The target is 5-hydroxyisourate hydrolase from Galeoidea.

Target sequence: MSAQRLLHIQDHLKIKKNNFPDHKMSQSPLTTHILNTAQGIPAAHVTVSVVRLEDKAWREIARGVTNSDGRCPGLLTSETFVPGIYKMKFAVDEYWQSLNLASFYPYIEVVFNISDASQKYHIALLLSPFSYSTYRGS

Starting nanobody (VHH), numbered sequentially along the chain: QVQLVESGGGLVQAEGSLRLSCLVSGDLLNALMIGWYRQAPGKQREFVARIILGVMLFYADSVRGRFTISKDNSKKTLYLQMGSLQPEDTAVYYCRLDGAEAYWGQGTQVTVSS

Predicted starting complex, target first:
């Protein structure tokens, strides 16, 4: 009885038939959210890659494309997330071109250090054609 | 845990007004992006209005000039003042909070009679 009610509610809220974060998706230790602050919308379809510094070279450990919410669910797993120096790259030129807007930035890179890989880290990118800001949420 | 509770929906005549409220737990009203969406029967959920960085207000074209989004931090409440309502505004209205994770409320029904 209660399981059927939960399924009914979940069907009504179609985006969240798993409205509880999926264990793997909600447990991603590194997440991002890109907002187009010039237009007030999430930035969908931005290619995001994550690299980690290993033996003096960058190794790609994740790649994704932002969804309609401007997020990359399940970008990393806890198994691959270790302390180190990371770089997140945002391919923003294709995004602006798809909107027929010129931008100063062909891509954006945010470099950060992870000392405690048991925590979760959220990298917000506030994006406009000629400016960006980034900050760490938790 | 995050809780979003919408209220203020109901039946209203065309050209009427309603104010929707969304009570938000904790300090989450200051999340990076907060706002309202709606879903009409048989249609996809669509954006209505949002506040970015607590101060930048954005509206869907279909509601600009008729709807006003606002918040009251002391009451931990997000509002949607809806004016000049039309039958096509009939939908379930949802508040949404976007911090590190996204959260939805359960929705409140708004029905605009002709």
């Amino acid at each position: 009885m209660s399981a059927q009610r939960l399924l009914h509610i979940q069907d009504h809220l179609k985006i969240k038939k798993n409205n509880f974060p999926d264990h793997k998706m909600s447990q991603s230790p590194l997440t991002t959210h890109i907002l187009n602050t010039a237009q007030g919308i999430p930035a969908a379809h931005v290619t995001v890659s994550v690299v980690r510094l290993e033996d003096k070279a960058w190794r790609e450990i994740a790649r994704g494309v932002t969804n309609s919410d401007g997020r990359c669910p399940g970008l990393l797993t806890s198994e691959t997330f270790v302390p180190g120096i990371y770089k997140m790259k945002f391919a923003v030129d294709e995004y602006w071109q798809s909107l027929n807007l010129a931008s100063f930035y062909p891509y954006i890179e945010v470099v950060f250090n992870i000392s405690d890989a048991s925590q979760k880290y959220h990298i917000a990118l506030l994006l406009s054609p000629f400016s960006y800001s980034t900050y760490r949420g938790s | 845990q995050v809780q979003l509770v919408e209220s203020g929906g109901g039946l209203v005549q065309a050209e009427g007004s309603l104010r929707l409220s969304c009570l938000v737990s904790g300090d989450l009203l200051n999340a990076l992006m907060i706002g309202w969406y709606r879903q009409a029967p048989g249609k996809q959920r669509e954006f209505v209005a949002r506040i970015i960085l607590g101060v930048m207000l954005f509206y869907a074209d279909s509601v600009r000039g008729r709807f006003t989004i606002s918040k009251d931090n002391s009451k931990k409440t997000l509002y949607l003042q809806m004016g000049s309502l039309q039958p096509e505004d009939t939908a379930v209205y949802y508040c949404r909070l976007d911090g590190a994770e996204a959260y939805w409320g359960q929705g409140t029904q708004v029905t605009v009679s002709s």

All structures and binding effects described here come from computation, not from measurement.

## Variant 1: positions 33 and 50

The starting nanobody, our current lead, receives p.Met33Leu in CDR1 and p.Arg50Lys in CDR2, and predicted affinity decreases sharply. In the lead, Met33 rests against target Leu35, while Arg50 donates a hydrogen bond to the backbone of target Gly40. Both substitutions look conservative, but leucine branches where methionine is flexible, and lysine lacks arginine's flat guanidinium group. The variant cannot be placed reliably on the target, and neither substitution can be blamed individually.

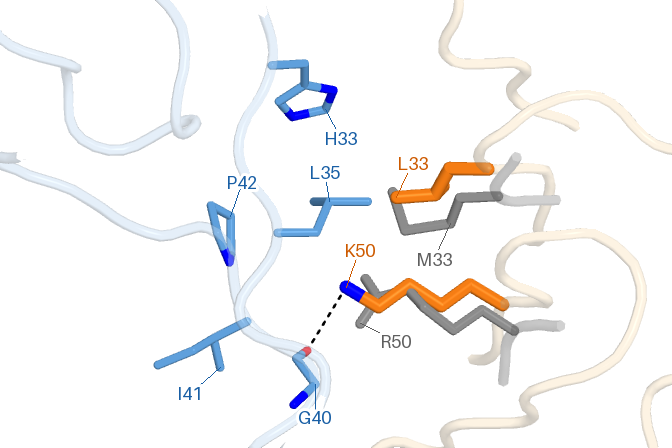
Binder substitutions p.Met33Leu and p.Arg50Lys near target Leu35 and Gly40, with old side chains in gray, new ones in orange and target residues in blue. Only one of the repeated predictions is pictured each time, with dashes for its possible hydrogen bonds; only those that persist from model to model count as bonds in the text.

## Variant 2: position 50

On its own, p.Arg50Leu scores far below the current lead. A leucine side chain cannot donate the hydrogen bond that arginine gives to target Gly40. That loss is a plausible cause, although there is no dependable model of the new complex to confirm it.

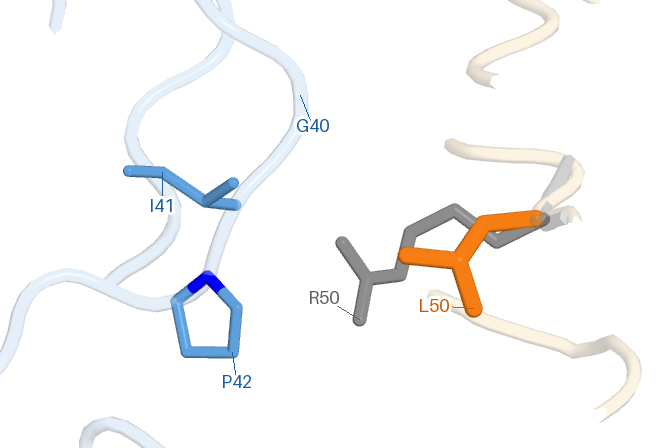
Binder p.Arg50Leu, laid onto the lead's pose, beside target Gly40, Ile41 and Pro42.

## Variant 3: position 58

The CDR2 substitution p.Phe58Leu is predicted to destabilize the complex greatly. The lead's Phe58 lies against target Gln39 and Gly40. Glycine leaves its backbone accessible, and a flat ring probably covers such a surface better than branched leucine does. Where the leucine would sit remains uncertain.

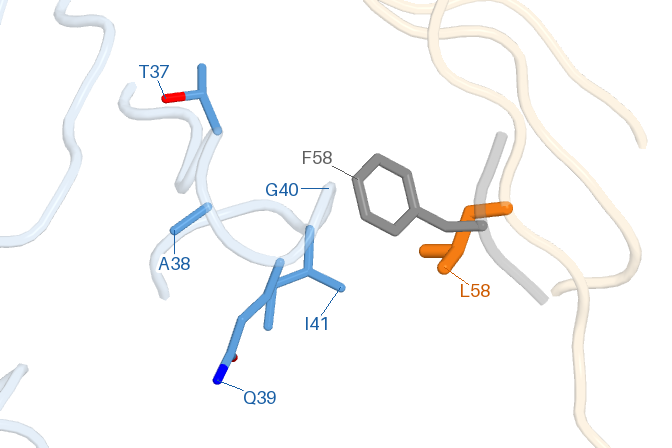
Binder p.Phe58Leu with the target stretch from Thr37 to Ile41.

## Variant 4: positions 58 and 98

Combining p.Phe58His with p.Asp98Trp in CDR3 gives a much lower predicted affinity. The binder's Asp98 normally touches target His33 and forms a salt bridge with target Arg71. Tryptophan removes that charge and adds bulk, while histidine offers target Gln39 and Gly40 a smaller, more polar ring. Either could explain why no clear binding mode emerges.

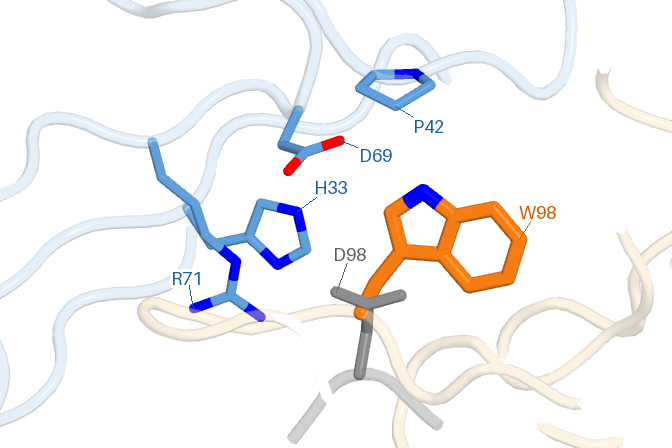
Binder p.Asp98Trp, superimposed on the lead's pose, near target His33, Asp69 and Arg71.

## Variant 5: position 98

With p.Asp98Tyr alone, the nanobody ranks far lower than the current lead. Its contacts are unresolved, but neutral tyrosine cannot replace the salt bridge to target Arg71. This single substitution shows that position 98 is sensitive, without separating lost charge from added size.

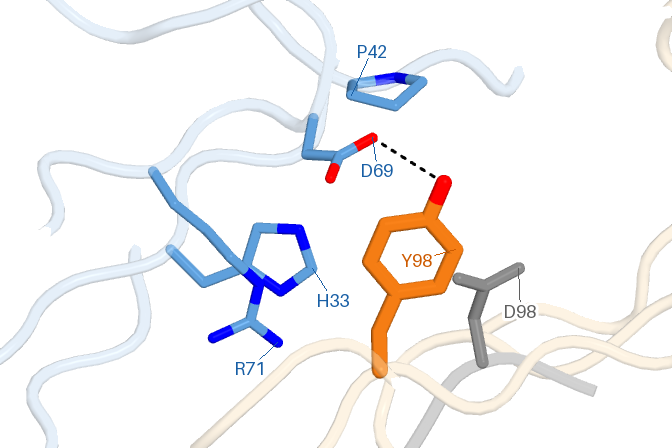
Binder p.Asp98Tyr among target His33, Pro42, Asp69 and Arg71.

## Variant 6: positions 50 and 100

Pairing p.Arg50Lys with p.Ala100Pro in CDR3 decreases predicted affinity steeply. In the lead, Ala100 sits against target His122, and its backbone hydrogen-bonds to target Arg71. Proline restricts backbone geometry and might distort this arrangement. However, the variant has no trustworthy pose, and lysine could also disturb the bond to target Gly40.

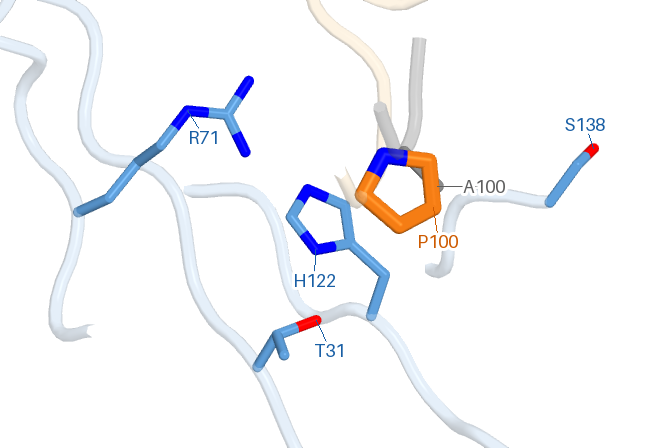
Binder p.Ala100Pro with target Arg71, His122 and Ser138.

## Variant 7: positions 33 and 102

A variant carrying p.Met33Trp and the CDR3 substitution p.Ala102Glu scores far below the current lead. Tryptophan may be too bulky where binder Met33 meets target Leu35. Binder Ala102 only grazes target Arg71, so glutamate might seem a useful charge partner, but no reliable structure supports that pairing.

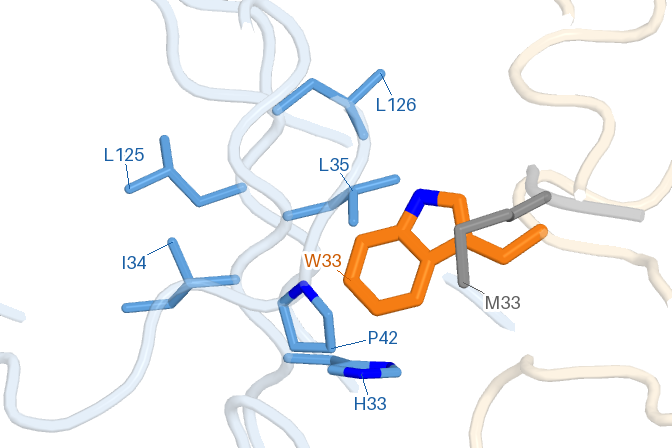
Binder p.Met33Trp near target His33, Leu35, Pro42 and Leu126.

## Variant 8: position 50

The charge reversal p.Arg50Glu is predicted to destabilize the complex severely. The backbone carbonyl of target Gly40 accepts hydrogen bonds, and a glutamate carboxylate has no hydrogen to donate. The mismatch is inferred from the lead, since the variant's placement is uncertain.

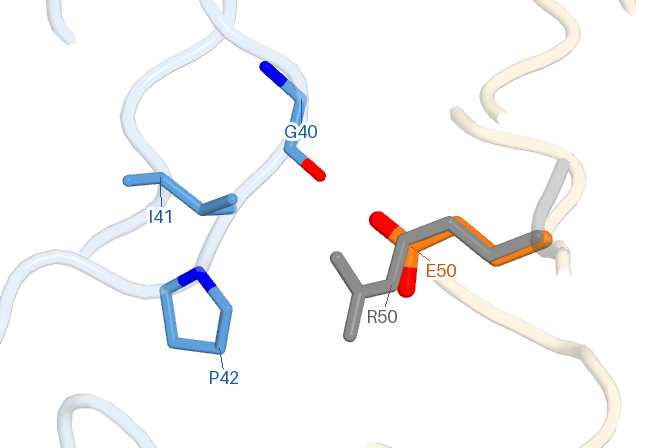
Binder p.Arg50Glu, overlaid on the lead's pose, next to target Gly40, Ile41 and Pro42.

## Variant 9: positions 32 and 96

Predicted affinity is far lower with p.Leu32Met in CDR1 and p.Arg96Asn in CDR3. The lead's Leu32 nestles against target Leu35, Leu126 and Tyr135, all on strands. Its Arg96 forms a salt bridge with target Asp69, but also lies near the positive target Arg71. Asparagine would remove the attraction along with any repulsion. With no settled pose, that effect cannot be disentangled from the change at position 32.

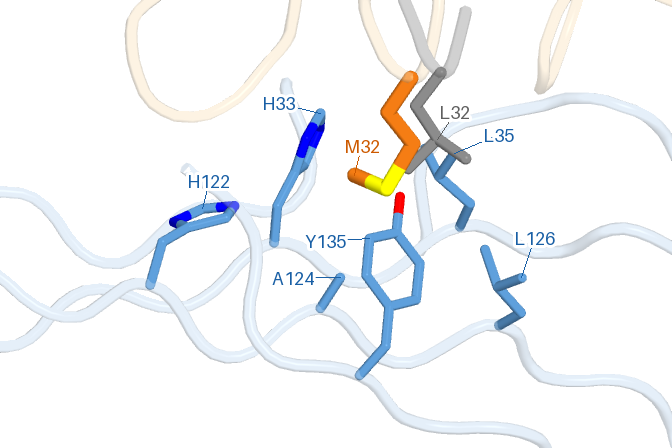
Binder p.Leu32Met with target His33, Leu35, Leu126 and Tyr135.

## Variant 10: positions 32 and 58

Here p.Leu32Met accompanies p.Phe58His, and the variant ranks much lower than the current lead. Its binding geometry is unclear, though the substitutions affect separate target patches, around Leu35 and around Gly40. Each has appeared in another unfavorable pair, but neither has been tested alone, so their individual costs are unknown.

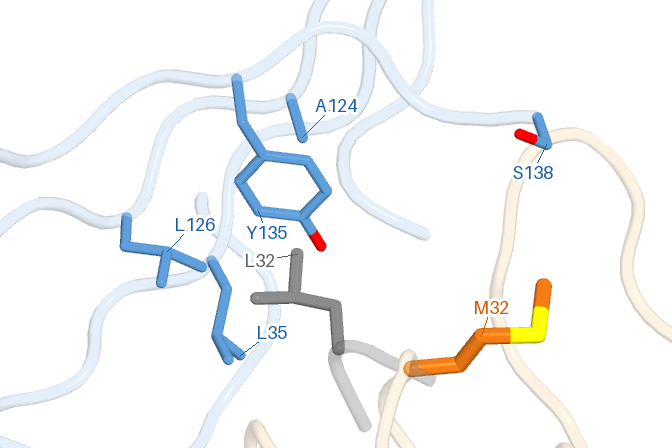
Binder p.Leu32Met beside target Leu35, Ala124, Leu126 and Tyr135.

## Variant 11: position 50

Introducing p.Arg50Asn brings a large decrease in predicted affinity. No convincing complex results: asparagine can donate hydrogen bonds, but may be too short to reach target Gly40. Together with the leucine and glutamate results, this suggests that the binder benefits from arginine's combination of reach, donor groups and positive charge.

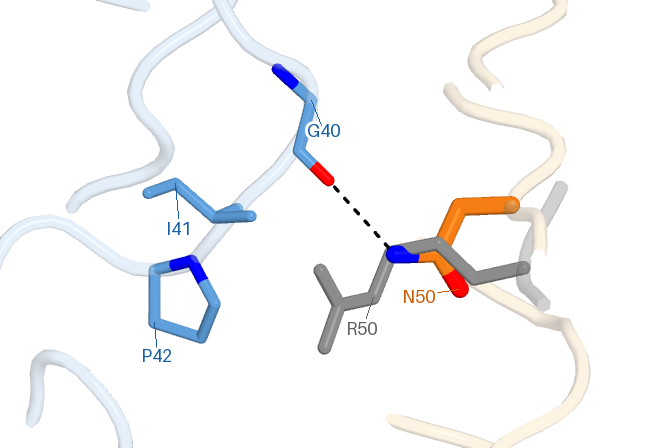
Binder p.Arg50Asn alongside target Gly40, Ile41 and Pro42.

## Variant 12: positions 98 and 101

The CDR3 pair p.Asp98Glu and p.Glu101Leu scores far below the current lead. Glutamate keeps the charge at position 98, but its extra length could misalign the salt bridge to target Arg71. Binder Glu101 only brushes target Ser26, Arg71 and Lys120, yet leucine removes a negative charge from that basic neighborhood. Both explanations remain tentative without a reliable pose.

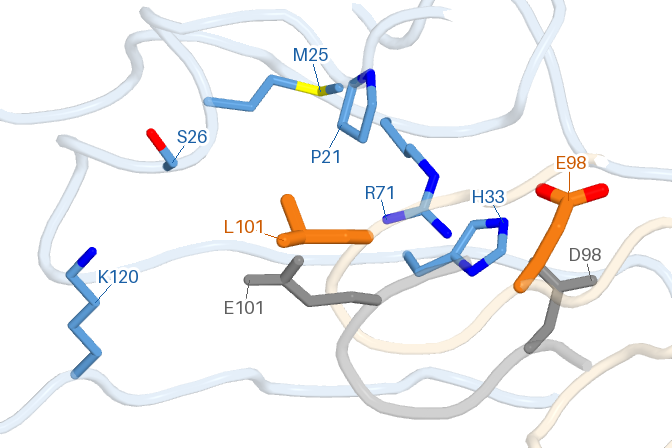
Binder p.Asp98Glu and p.Glu101Leu near target Ser26, His33, Arg71 and Lys120.

## Variant 13: position 100

After p.Ala100Val, predicted affinity is essentially unchanged. Valine preserves both the backbone hydrogen bond to target Arg71 and the contact with target His122. The nanobody shifts, so that its Met33 gains target Pro42 while its Leu32 loses target Leu35 and Leu126. A slightly larger side chain appears tolerable but offers no net advantage, and the starting design remains the current lead.

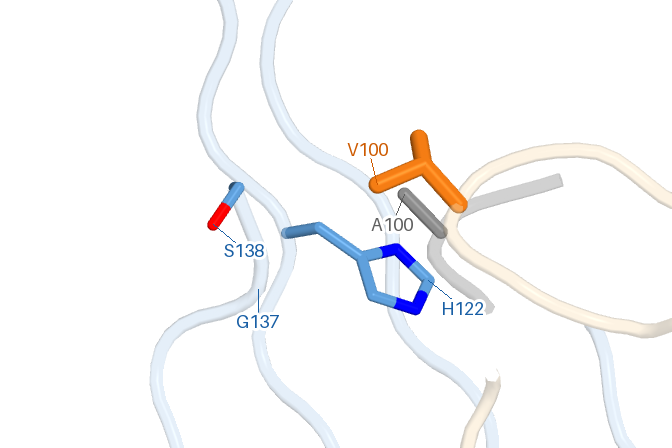
Binder p.Ala100Val with target His122, Gly137 and Ser138.

## Variant 14: positions 56 and 58

Together, p.Met56His and p.Phe58Ser in CDR2 rank lower than the current lead. Binder Met56 lies against target Thr37, whereas His56 meets target Gly40. The small Ser58 hardly reaches that glycine and gives up target Gln39.

As the pose moves, binder Met33 trades target Leu35 for His33 and Pro42, and binder Leu32 loses target Leu126. Binder Arg50 now touches target Pro42 but no longer hydrogen-bonds to Gly40. The new contacts apparently do not make up for those lost.

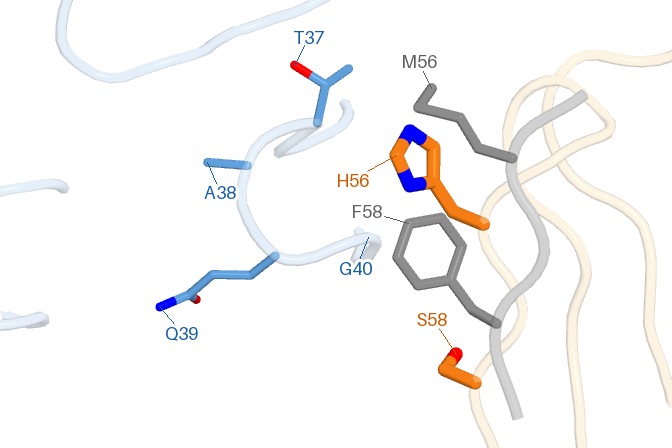
Binder p.Met56His and p.Phe58Ser along target Thr37 to Gly40.

## Variant 15: positions 33 and 102

The combination of p.Met33Tyr and p.Ala102Gln is predicted to destabilize the complex substantially. As in variant 7, an aromatic ring replaces the flexible methionine beside target Leu35, and the binding mode becomes uncertain. Crowding is a reasonable guess, but both variants also alter the binder residue near target Arg71.

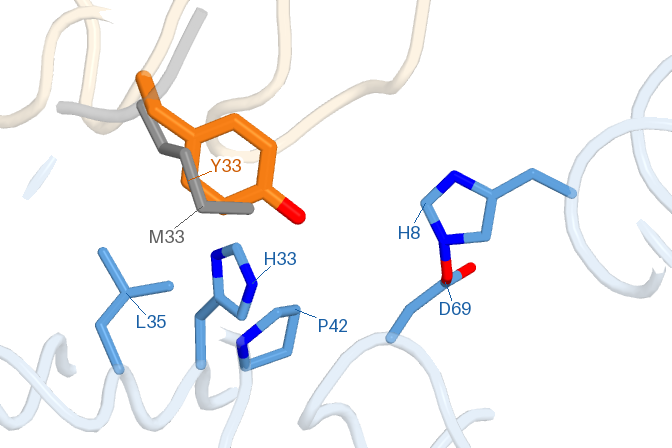
Binder p.Met33Tyr near target His33, Leu35, Pro42 and Asp69.

## Variant 16: positions 53 and 55

With p.Leu53Ile and p.Val55Ile in CDR2, predicted affinity increases. Binder Ile53 contacts target Leu126 just as leucine does, and position 55 has no consistent target contact before or after. The pose shifts, perhaps because the new shapes seat the loop differently, but the contacts do not explain the gain. Both substitutions are carried forward in the new lead.

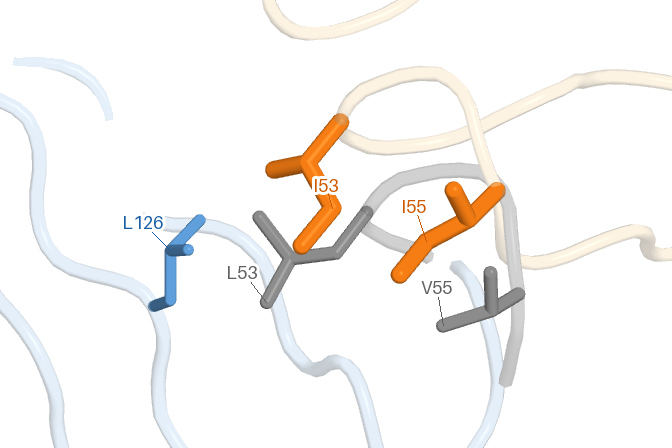
Binder p.Leu53Ile and p.Val55Ile with target Leu126.

## Variant 17: position 32

Adding p.Leu32Asp gives a variant that scores far above the current lead. In the lead's shifted pose, Leu32 touches target His33, Leu35, Ala124 and Tyr135. Aspartate stays against His33 and forms hydrogen bonds with target His33, His122 and Tyr135. The nanobody moves again, bringing its Ile53 against target Tyr135.

A site occupied by leucine can look purely hydrophobic even when polar partners surround it. Here the histidines and the tyrosine hydroxyl can donate hydrogen bonds to a carboxylate, which probably outweighs the lost nonpolar contact. This variant becomes the current lead.

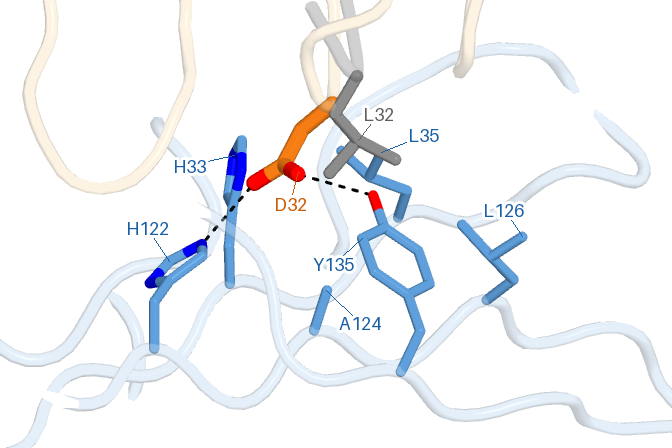
Binder p.Leu32Asp among target His33, Leu35, His122 and Tyr135.

## Variant 18: positions 99 and 102

When p.Gly99Met and p.Ala102Trp are added in CDR3, predicted affinity is higher. Binder Met99 retains the backbone hydrogen bond to target Arg71 and adds contact with target Ser138. Binder Trp102 lies against Arg71, which alanine scarcely reaches, and an indole ring is a good partner for an arginine side chain. A shift in pose also brings binder Phe58 onto target Thr37. Broader packing probably explains the gain, though neither substitution can take sole credit. Both are kept.

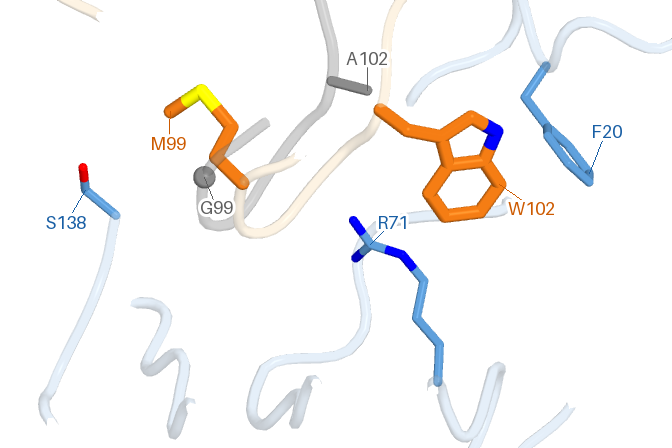
Binder p.Gly99Met and p.Ala102Trp with target Phe20, Arg71 and Ser138.

## What the predictions favor

The best design is variant 18, carrying p.Leu32Asp, p.Leu53Ile, p.Val55Ile, p.Gly99Met and p.Ala102Trp. Its predicted affinity is far higher than that of the starting nanobody, and its interface is modelled with confidence.

Final sequence: QVQLVESGGGLVQAEGSLRLSCLVSGDLLNADMIGWYRQAPGKQREFVARIIIGIMLFYADSVRGRFTISKDNSKKTLYLQMGSLQPEDTAVYYCRLDMAEWYWGQGTQVTVSS

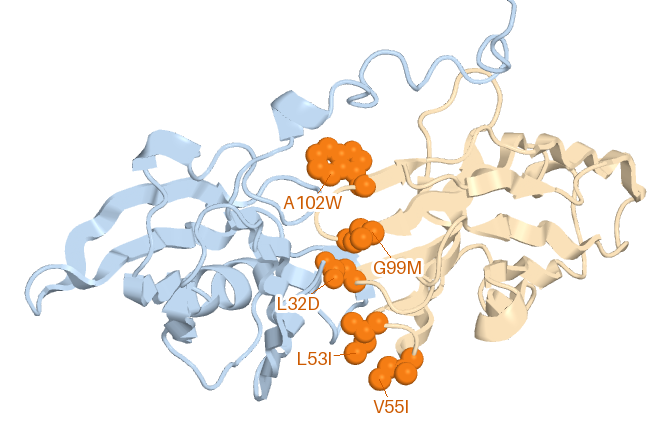
The whole final complex, with the target in pale blue, the binder in pale orange and the side chains that differ from the start as orange spheres.

In CDR1, the predictions favor a short hydrogen-bond acceptor, Asp32, facing target His33, His122 and Tyr135. This is the only gain traced to a single substitution. Beside it, the binder's flexible Met33 covers target Leu35 and Pro42.

In CDR2, they favor keeping Arg50 as a long donor to the backbone of target Gly40, and Phe58 as a flat ring over target Thr37, Gln39 and Gly40. Hydrophobic binder residues complete this surface, with Ile52 and Met56 at target Thr37, and Ile53 at target Leu126 and Tyr135.

In CDR3, the favored arrangement surrounds target Arg71 with the charge of Asp98, the backbones of residues 99 and 100, and the ring of Trp102, while binder Arg96 pairs with target Asp69. Methionine at 99 and tryptophan at 102 help as a pair, and position 100 accepts alanine or valine.

The predictions argue most directly against shorter replacements for binder Arg50, leucine at 58 and tyrosine at 98. Aromatic residues at 33, proline at 100 and removal of Arg96 also deserve caution, although that evidence comes only from paired substitutions.